The target is a bacterial restriction endonuclease, an enzyme that cuts DNA. The site of interest is a patch of loops and helices where several arginines lie among polar residues and a few exposed hydrophobic side chains.

The target sequence is: MEHKFQAYLHENYSYVEGSSAKGIDFPELLVDMKVTSIRQPQSSCPFKSARQKIFGLGYSLLVFVYDKTDDEKSHTGQLNIVHTIFVNSERTADFQTTSGIVKIIENEGNKDDLLAFFSERMLPVDEIEANRIADELLKEIPEIGYLTISNALQWRLQYRRVIEKADEVSGIIRVR

The binder is a nanobody of 112 residues, which starts as: EVQLVESGGGLVQAGGSLRLSCVASGITISDLGMAWYRQPPGNERDWVATIDKDELYYADSVKGRFTVSRDNAKNTLYLQMNSLEPEDTATYYCWDSDDDIWGQGTLVTVSS

This is the structural model for those sequences.
Amino acid sequence: MEHKFQAYLHENYSYVEGSSAKGIDFPELLVDMKVTSIRQPQSSCPFKSARQKIFGLGYSLLVFVYDKTDDEKSHTGQLNIVHTIFVNSERTADFQTTSGIVKIIENEGNKDDLLAFFSERMLPVDEIEANRIADELLKEIPEIGYLTISNALQWRLQYRRVIEKADEVSGIIRVR
Amino acid sequence: EVQLVESGGGLVQAGGSLRLSCVASGITISDLGMAWYRQPPGNERDWVATIDKDELYYADSVKGRFTVSRDNAKNTLYLQMNSLEPEDTATYYCWDSDDDIWGQGTLVTVSS
């Protein structure tokens, strides 16, 4: 289904596309392809877990961002790819959550500080899992993620920051 | 401490107009990505409009009727809503997408 959907998009929309998107999907990599509008660059996340906000999705993303223009003279829509961004799996965590954790740890915060932060961010964890995650974070600080995964938006993945930070942050690559 | 406070909601008849305000404190909004969302009763928050630097984007359902703008001197985001319809009834929220910060919302009720 997904491959047919991608082929359908290529057949029914005109756009300028470089060869870069073609060469990224290696068999050894877990990469999910996402197509989204520049107007609201987002996609669904099927799972809602504290570990996803802290550690990432567990796979990398290839995000195609389009701008749809209508040609009123021809009554056709044109789909123009304006960004293609590769996001390494370690960068798929939530920015505010990971930044807050890193700040706590770098300021020599303890486990209770982490647990309070999890509660403040309303992470969906019970006490047992929260303690387990906090212990893991004290052993190894997480990478800062660059998605936004807002509770208020049903955890839909927001891509605006990765679009802005492409080629400026390790693991976030502008393919086009 | 960063806060966003919406105001300007109320009861309006169909075809009417309202202007919503979102006043920011603790942060300067002039160069931030900012958006308006709305939550109809019993539903999820729906995207309405975005302002990001000089880029303006609108949901299809409001395009041509709503205008998002900001006044940097007042550190305020606006949503001008014209030709209101009963389907526009919702709580309206402003969102600082850079920081994932929301206001408390302002209720707009459009009566037929």

Every structure here is computed, and each effect comes from a prediction of how good the interface is, not from a measurement. Residues are numbered sequentially along each chain, without an antibody numbering scheme.

In the starting model, the nanobody's framework lies against target R39, Q40 and the loop around L153. CDR2 reaches target I38, R39 and R160, while CDR3 meets target residues including Q96, S150 and R161. Each step mutates the best design so far, called the reference, and is compared with it.

Step 1, D52W/Y57P, yields a binder predicted to grip the target far less firmly than the start. Binder D52 forms a salt bridge with target R160, and binder Y57 rests against target I38 and R39. The mutations remove both the charge and that tyrosine ring, and the variant has no reliable placement on the target. Either change could be responsible.

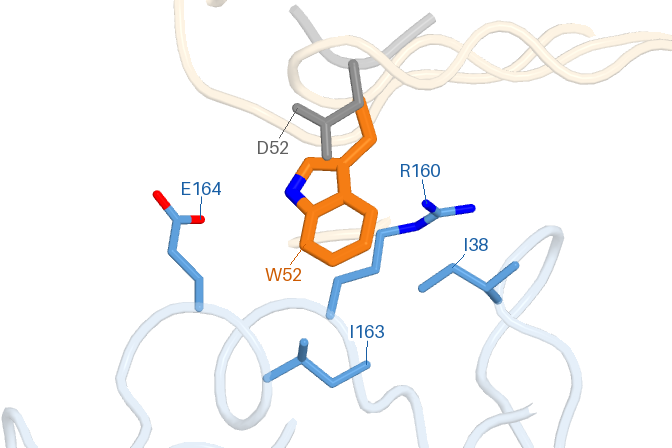
D52W near target I38, R160, I163 and E164, with the old side chain in gray, the new one in orange and target residues in blue. Here and below, any dashes link polar atoms that lie close in one sampled model; the text goes by what most predictions agree on, which may be fewer bonds.

Should the binder carry S97P, as in step 2, its predicted affinity falls steeply. Binder S97 only grazes target T148, R160 and R161, so there is little contact to lose, yet the complex becomes uncertain. Proline may restrict the CDR3 backbone in a way that misplaces its neighbors.

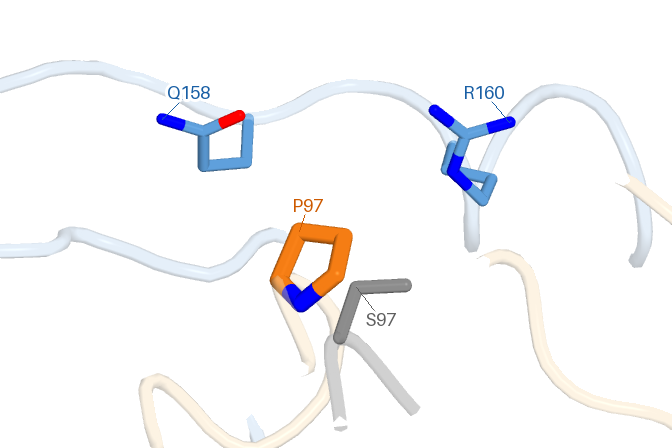
S97P beside target Q158 and R160.

In step 3, G33A pushes modelled binding upward. The glycine in CDR1 has no consistent contact with the target, whereas alanine just reaches target R160. Elsewhere, binder R45 gains a backbone hydrogen bond to target R156. The methyl group may fill a small gap or steady the loop. G33A is carried forward in the new reference.

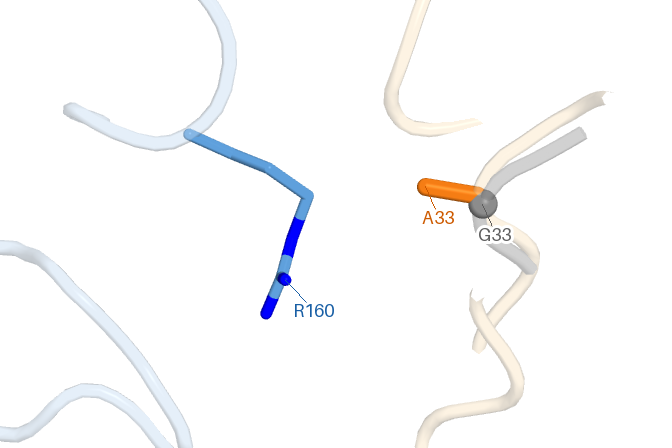
G33A beside target R160.

Step 4, S97N/D98E, is predicted to disfavor complex formation. In CDR3, N97 settles against target R160, and E98 keeps the backbone hydrogen bonds to target Q96 and R161, still near the like charge of target E164. The cost may lie further away: binder E44 and R45 lose their bonds to target R156, and binder Y37 leaves target L153. New contacts, including hydrogen bonds to target Q40 and Q42, apparently do not compensate.

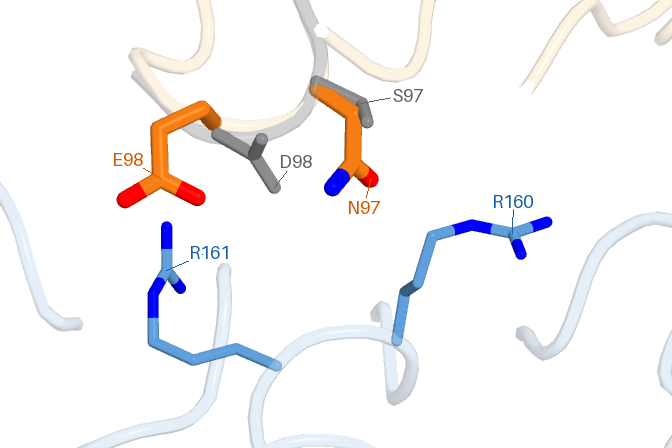
S97N/D98E with target R160 and R161.

Y57W/S97F, step 5, gives a binder expected to hold the target much more loosely. In the reference, binder Y57 leans on target R39 and binder S97 sits lightly near target R160. Both side chains grow, and no dependable pose emerges. Crowding is plausible, though it cannot be assigned to either position.

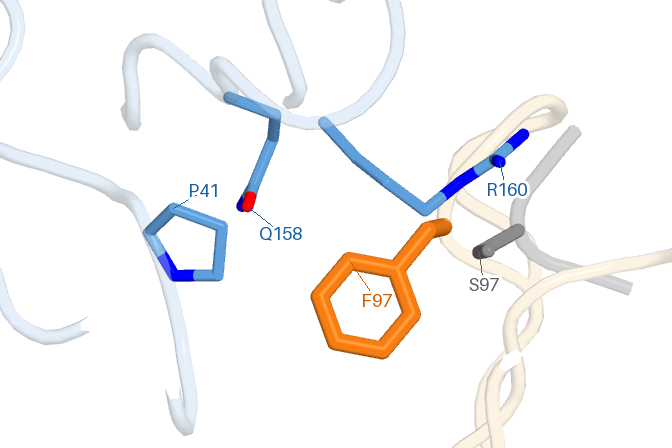
S97F with target P41, Q158 and R160.

If the binder takes on A33W in step 6, its computed affinity drops sharply. Alanine brushes target R160, but with tryptophan the binder cannot be placed with confidence. Since alanine outperforms both glycine and tryptophan, this CDR1 position seems to have room for a methyl group but not for a large ring system.

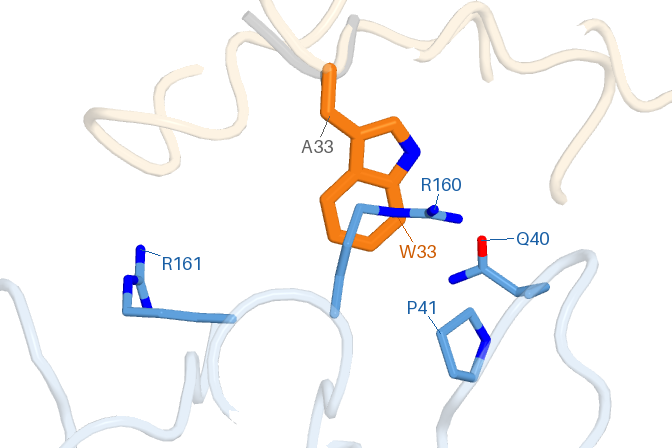
A33W laid onto the earlier design's pose, with target Q40, P41, R160 and R161.

Step 7, W95L/S97D, drives predicted binding far downward. Binder W95 in CDR3 covers target L153 and Q158, a surface that the smaller leucine may fail to span. Aspartate at binder position 97 might seem suited to the nearby target R160 and R161, but the variant's geometry is too uncertain to show any pairing or to separate the mutations.

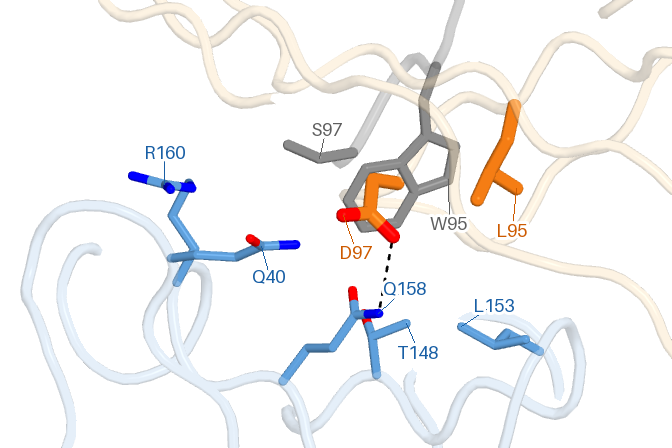
W95L/S97D among target Q40, T148, L153, Q158 and R160.

In step 8, Y57R/D100P is expected to strongly disfavor the complex. Binder D100 in CDR3 makes a salt bridge with target R121 and a hydrogen bond to target S150, neither of which a proline side chain can supply. Arginine at binder position 57 would also put a positive charge where tyrosine meets target R39. Both explanations are inferences, as the variant finds no convincing pose.

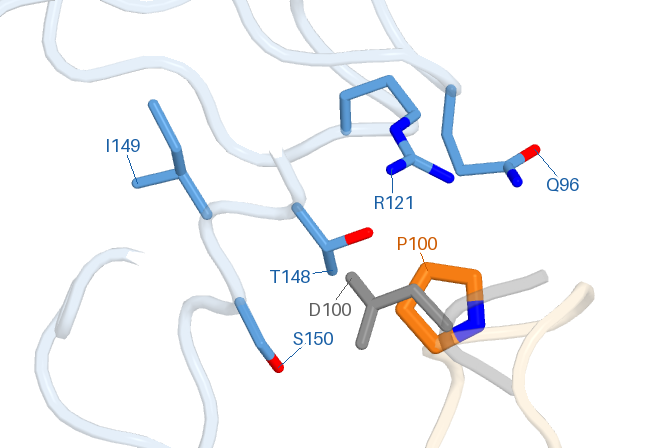
D100P laid onto the earlier design's pose, with target Q96, R121, T148 and S150.

Step 9, S97Q/D99N, yields a binder predicted to grip the target more firmly. Where serine hardly reaches, Q97 lies against target R160, while binder position 99 only skims target Q96 before and after. Binder A33 now also presses on target R160, and binder D98 gains a salt bridge to it. A snugger fit around this arginine probably explains the gain, although neither mutation is tested alone. Both join G33A in the reference.

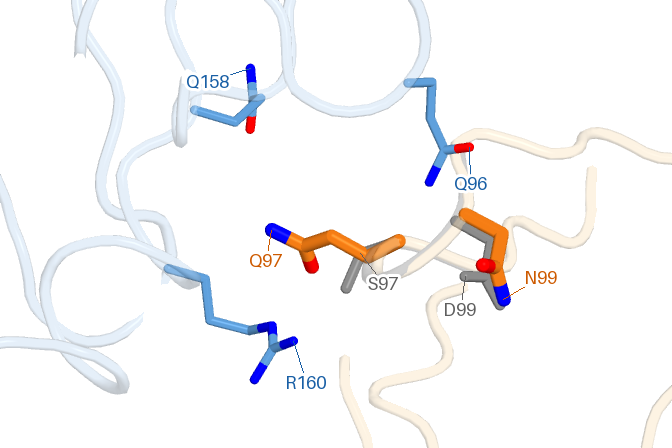
S97Q/D99N with target Q96, Q158 and R160.

Should the binder carry Y57Q, step 10, its modelled affinity falls a long way. The tyrosine lies across target I38 and R39, but the glutamine ends up against target R161 and E164 because the nanobody docks differently. This single mutation suggests that the ring helps hold CDR2 on its side of the site.

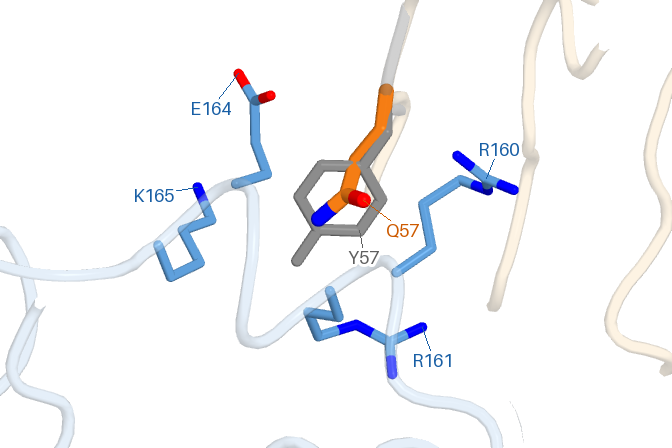
Y57Q shown in the variant's pose, with target R160, R161, E164 and K165.

D98L, step 11, sends computed binding steeply downward. Leucine removes the like-charge pairing with target E164 and makes close contact with target R160, R161 and E164. It keeps the backbone hydrogen bond to target R161, but loses the one to target Q96 and the salt bridge to target R160. Despite new hydrogen bonds from binder T50 and Q97, the aspartate's polar contacts appear to be worth more.

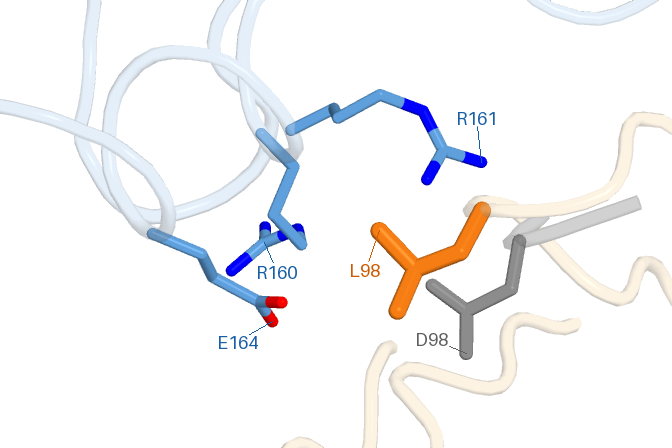
D98L beside target R160, R161 and E164.

Step 12, Y57V/Y58W, is predicted to work heavily against complex formation. These CDR2 neighbors share target R39, with binder Y57 resting on it and binder Y58 forming a backbone hydrogen bond. The variant has no trustworthy pose. Losing the ring at position 57 would fit step 10, though the tryptophan may contribute.

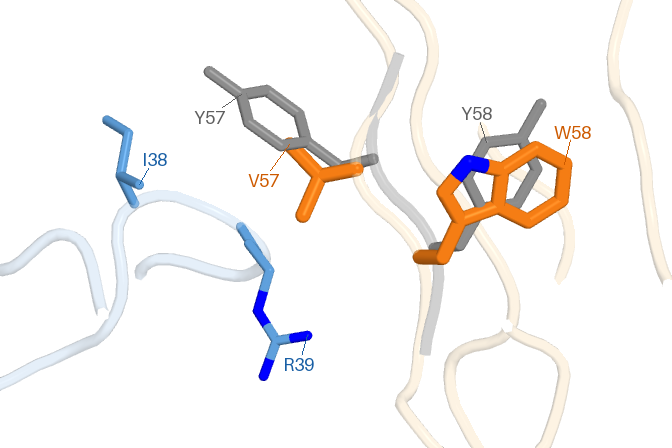
Y57V/Y58W laid onto the earlier design's pose, with target I38 and R39.

With D52S/D100E in step 13, the binder's expected grip is far weaker. Binder S52 hydrogen bonds to target E164 in place of the salt bridge to target R160, an arginine that also loses its packing with binder A33 and its bridge to binder D98. Binder E100 gives up the bonds to target R121 and S150 and sits near the negative target D94. Keeping a charge does not guarantee keeping its partner.

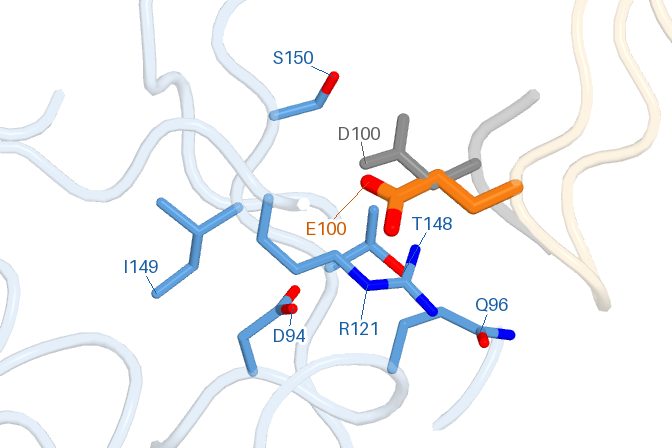
D100E among target D94, Q96, R121, T148 and S150.

If the binder carries Y58F/Q97R, step 14, its predicted affinity plunges. Phenylalanine could in principle preserve the backbone bond to target R39, whereas arginine brings a positive charge to where binder Q97 touches target R160. Repulsion is a reasonable guess, but there is no reliable pose to confirm it.

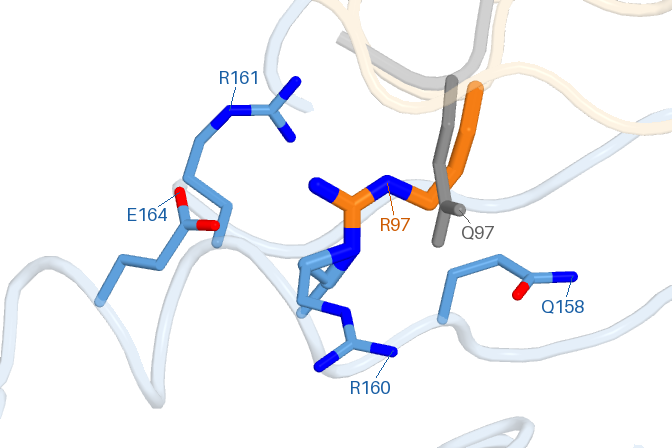
Q97R with target Q158, R160, R161 and E164.

In step 15, Q97D/D98E pushes modelled binding far downward. Both residues leave target R160 as the pose shifts: binder D97 only grazes target T148 and Q158, and binder E98 pairs with target R121 while approaching the like-charged target D94. Binder Y37 and W95 come off target L153, and binder W102 off target A152. Extra negative charge is evidently not enough, even at an arginine-rich site.

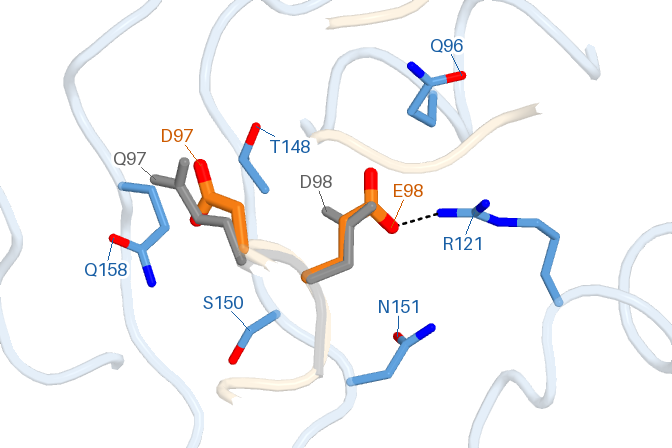
Q97D/D98E shown in the variant's pose, with target Q96, R121, T148 and Q158.

Step 16, Y58N/D100E, likely disfavors complex formation, according to the prediction. The nanobody adopts a different pose, in which binder N58 loses the backbone bond to target R39 and finds no stable partner. Binder E100 hydrogen bonds to target S150 and Q158, and its salt bridge moves from target R121 to R156. These new contacts seem not to repay the loss of the earlier arrangement.

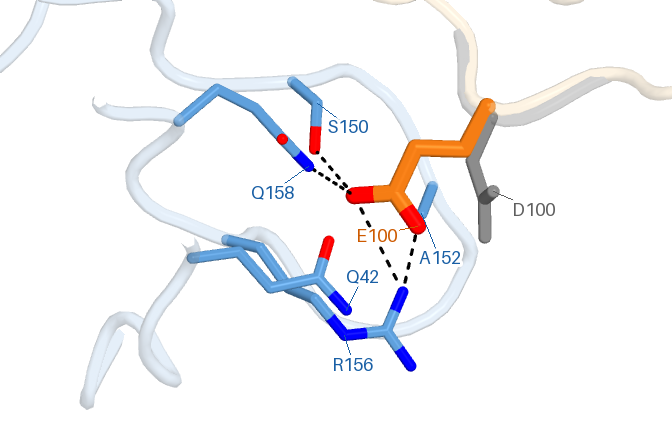
D100E shown in the variant's pose, with target S150, A152, R156 and Q158.

The best design is the one from step 9, carrying G33A/S97Q/D99N. Its interface is modelled with confidence, and it is predicted to bind far better than the start.

Its sequence is: EVQLVESGGGLVQAGGSLRLSCVASGITISDLAMAWYRQPPGNERDWVATIDKDELYYADSVKGRFTVSRDNAKNTLYLQMNSLEPEDTATYYCWDQDNDIWGQGTLVTVSS

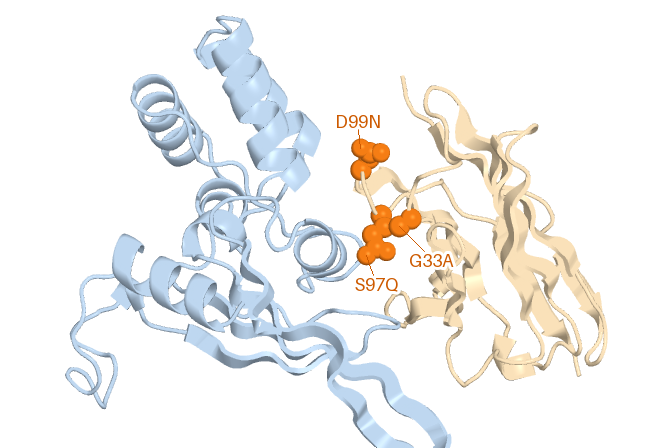
The whole final complex, with the target in pale blue, the binder in pale orange and the side chains of G33A/S97Q/D99N as orange spheres.

The predictions favor a binder that closely surrounds target R160, with a small alanine at binder position 33, a neutral glutamine at 97, and aspartates at 52 and 98 for salt bridges. Other target arginines get acidic partners too: binder D100 pairs with target R121, binder E44 with target R156, and binder D60 with target R39, though E44 and D60 are never varied. Aromatic rings supply much of the packing, with binder Y57 on target I38 and R39, and binder W95 alongside the untested Y37 and W102 on target L153.

The clearest things to avoid, each shown by a single binder mutation, are tryptophan at 33, proline at 97, glutamine in place of Y57 and leucine in place of D98. Paired mutations also argue, less directly, against an aromatic or charged residue at 97 and against lengthening D98 or D100 to glutamate. In these models, the target prefers short acidic side chains in the right places, intact aromatic packing and only modest additions around its R160.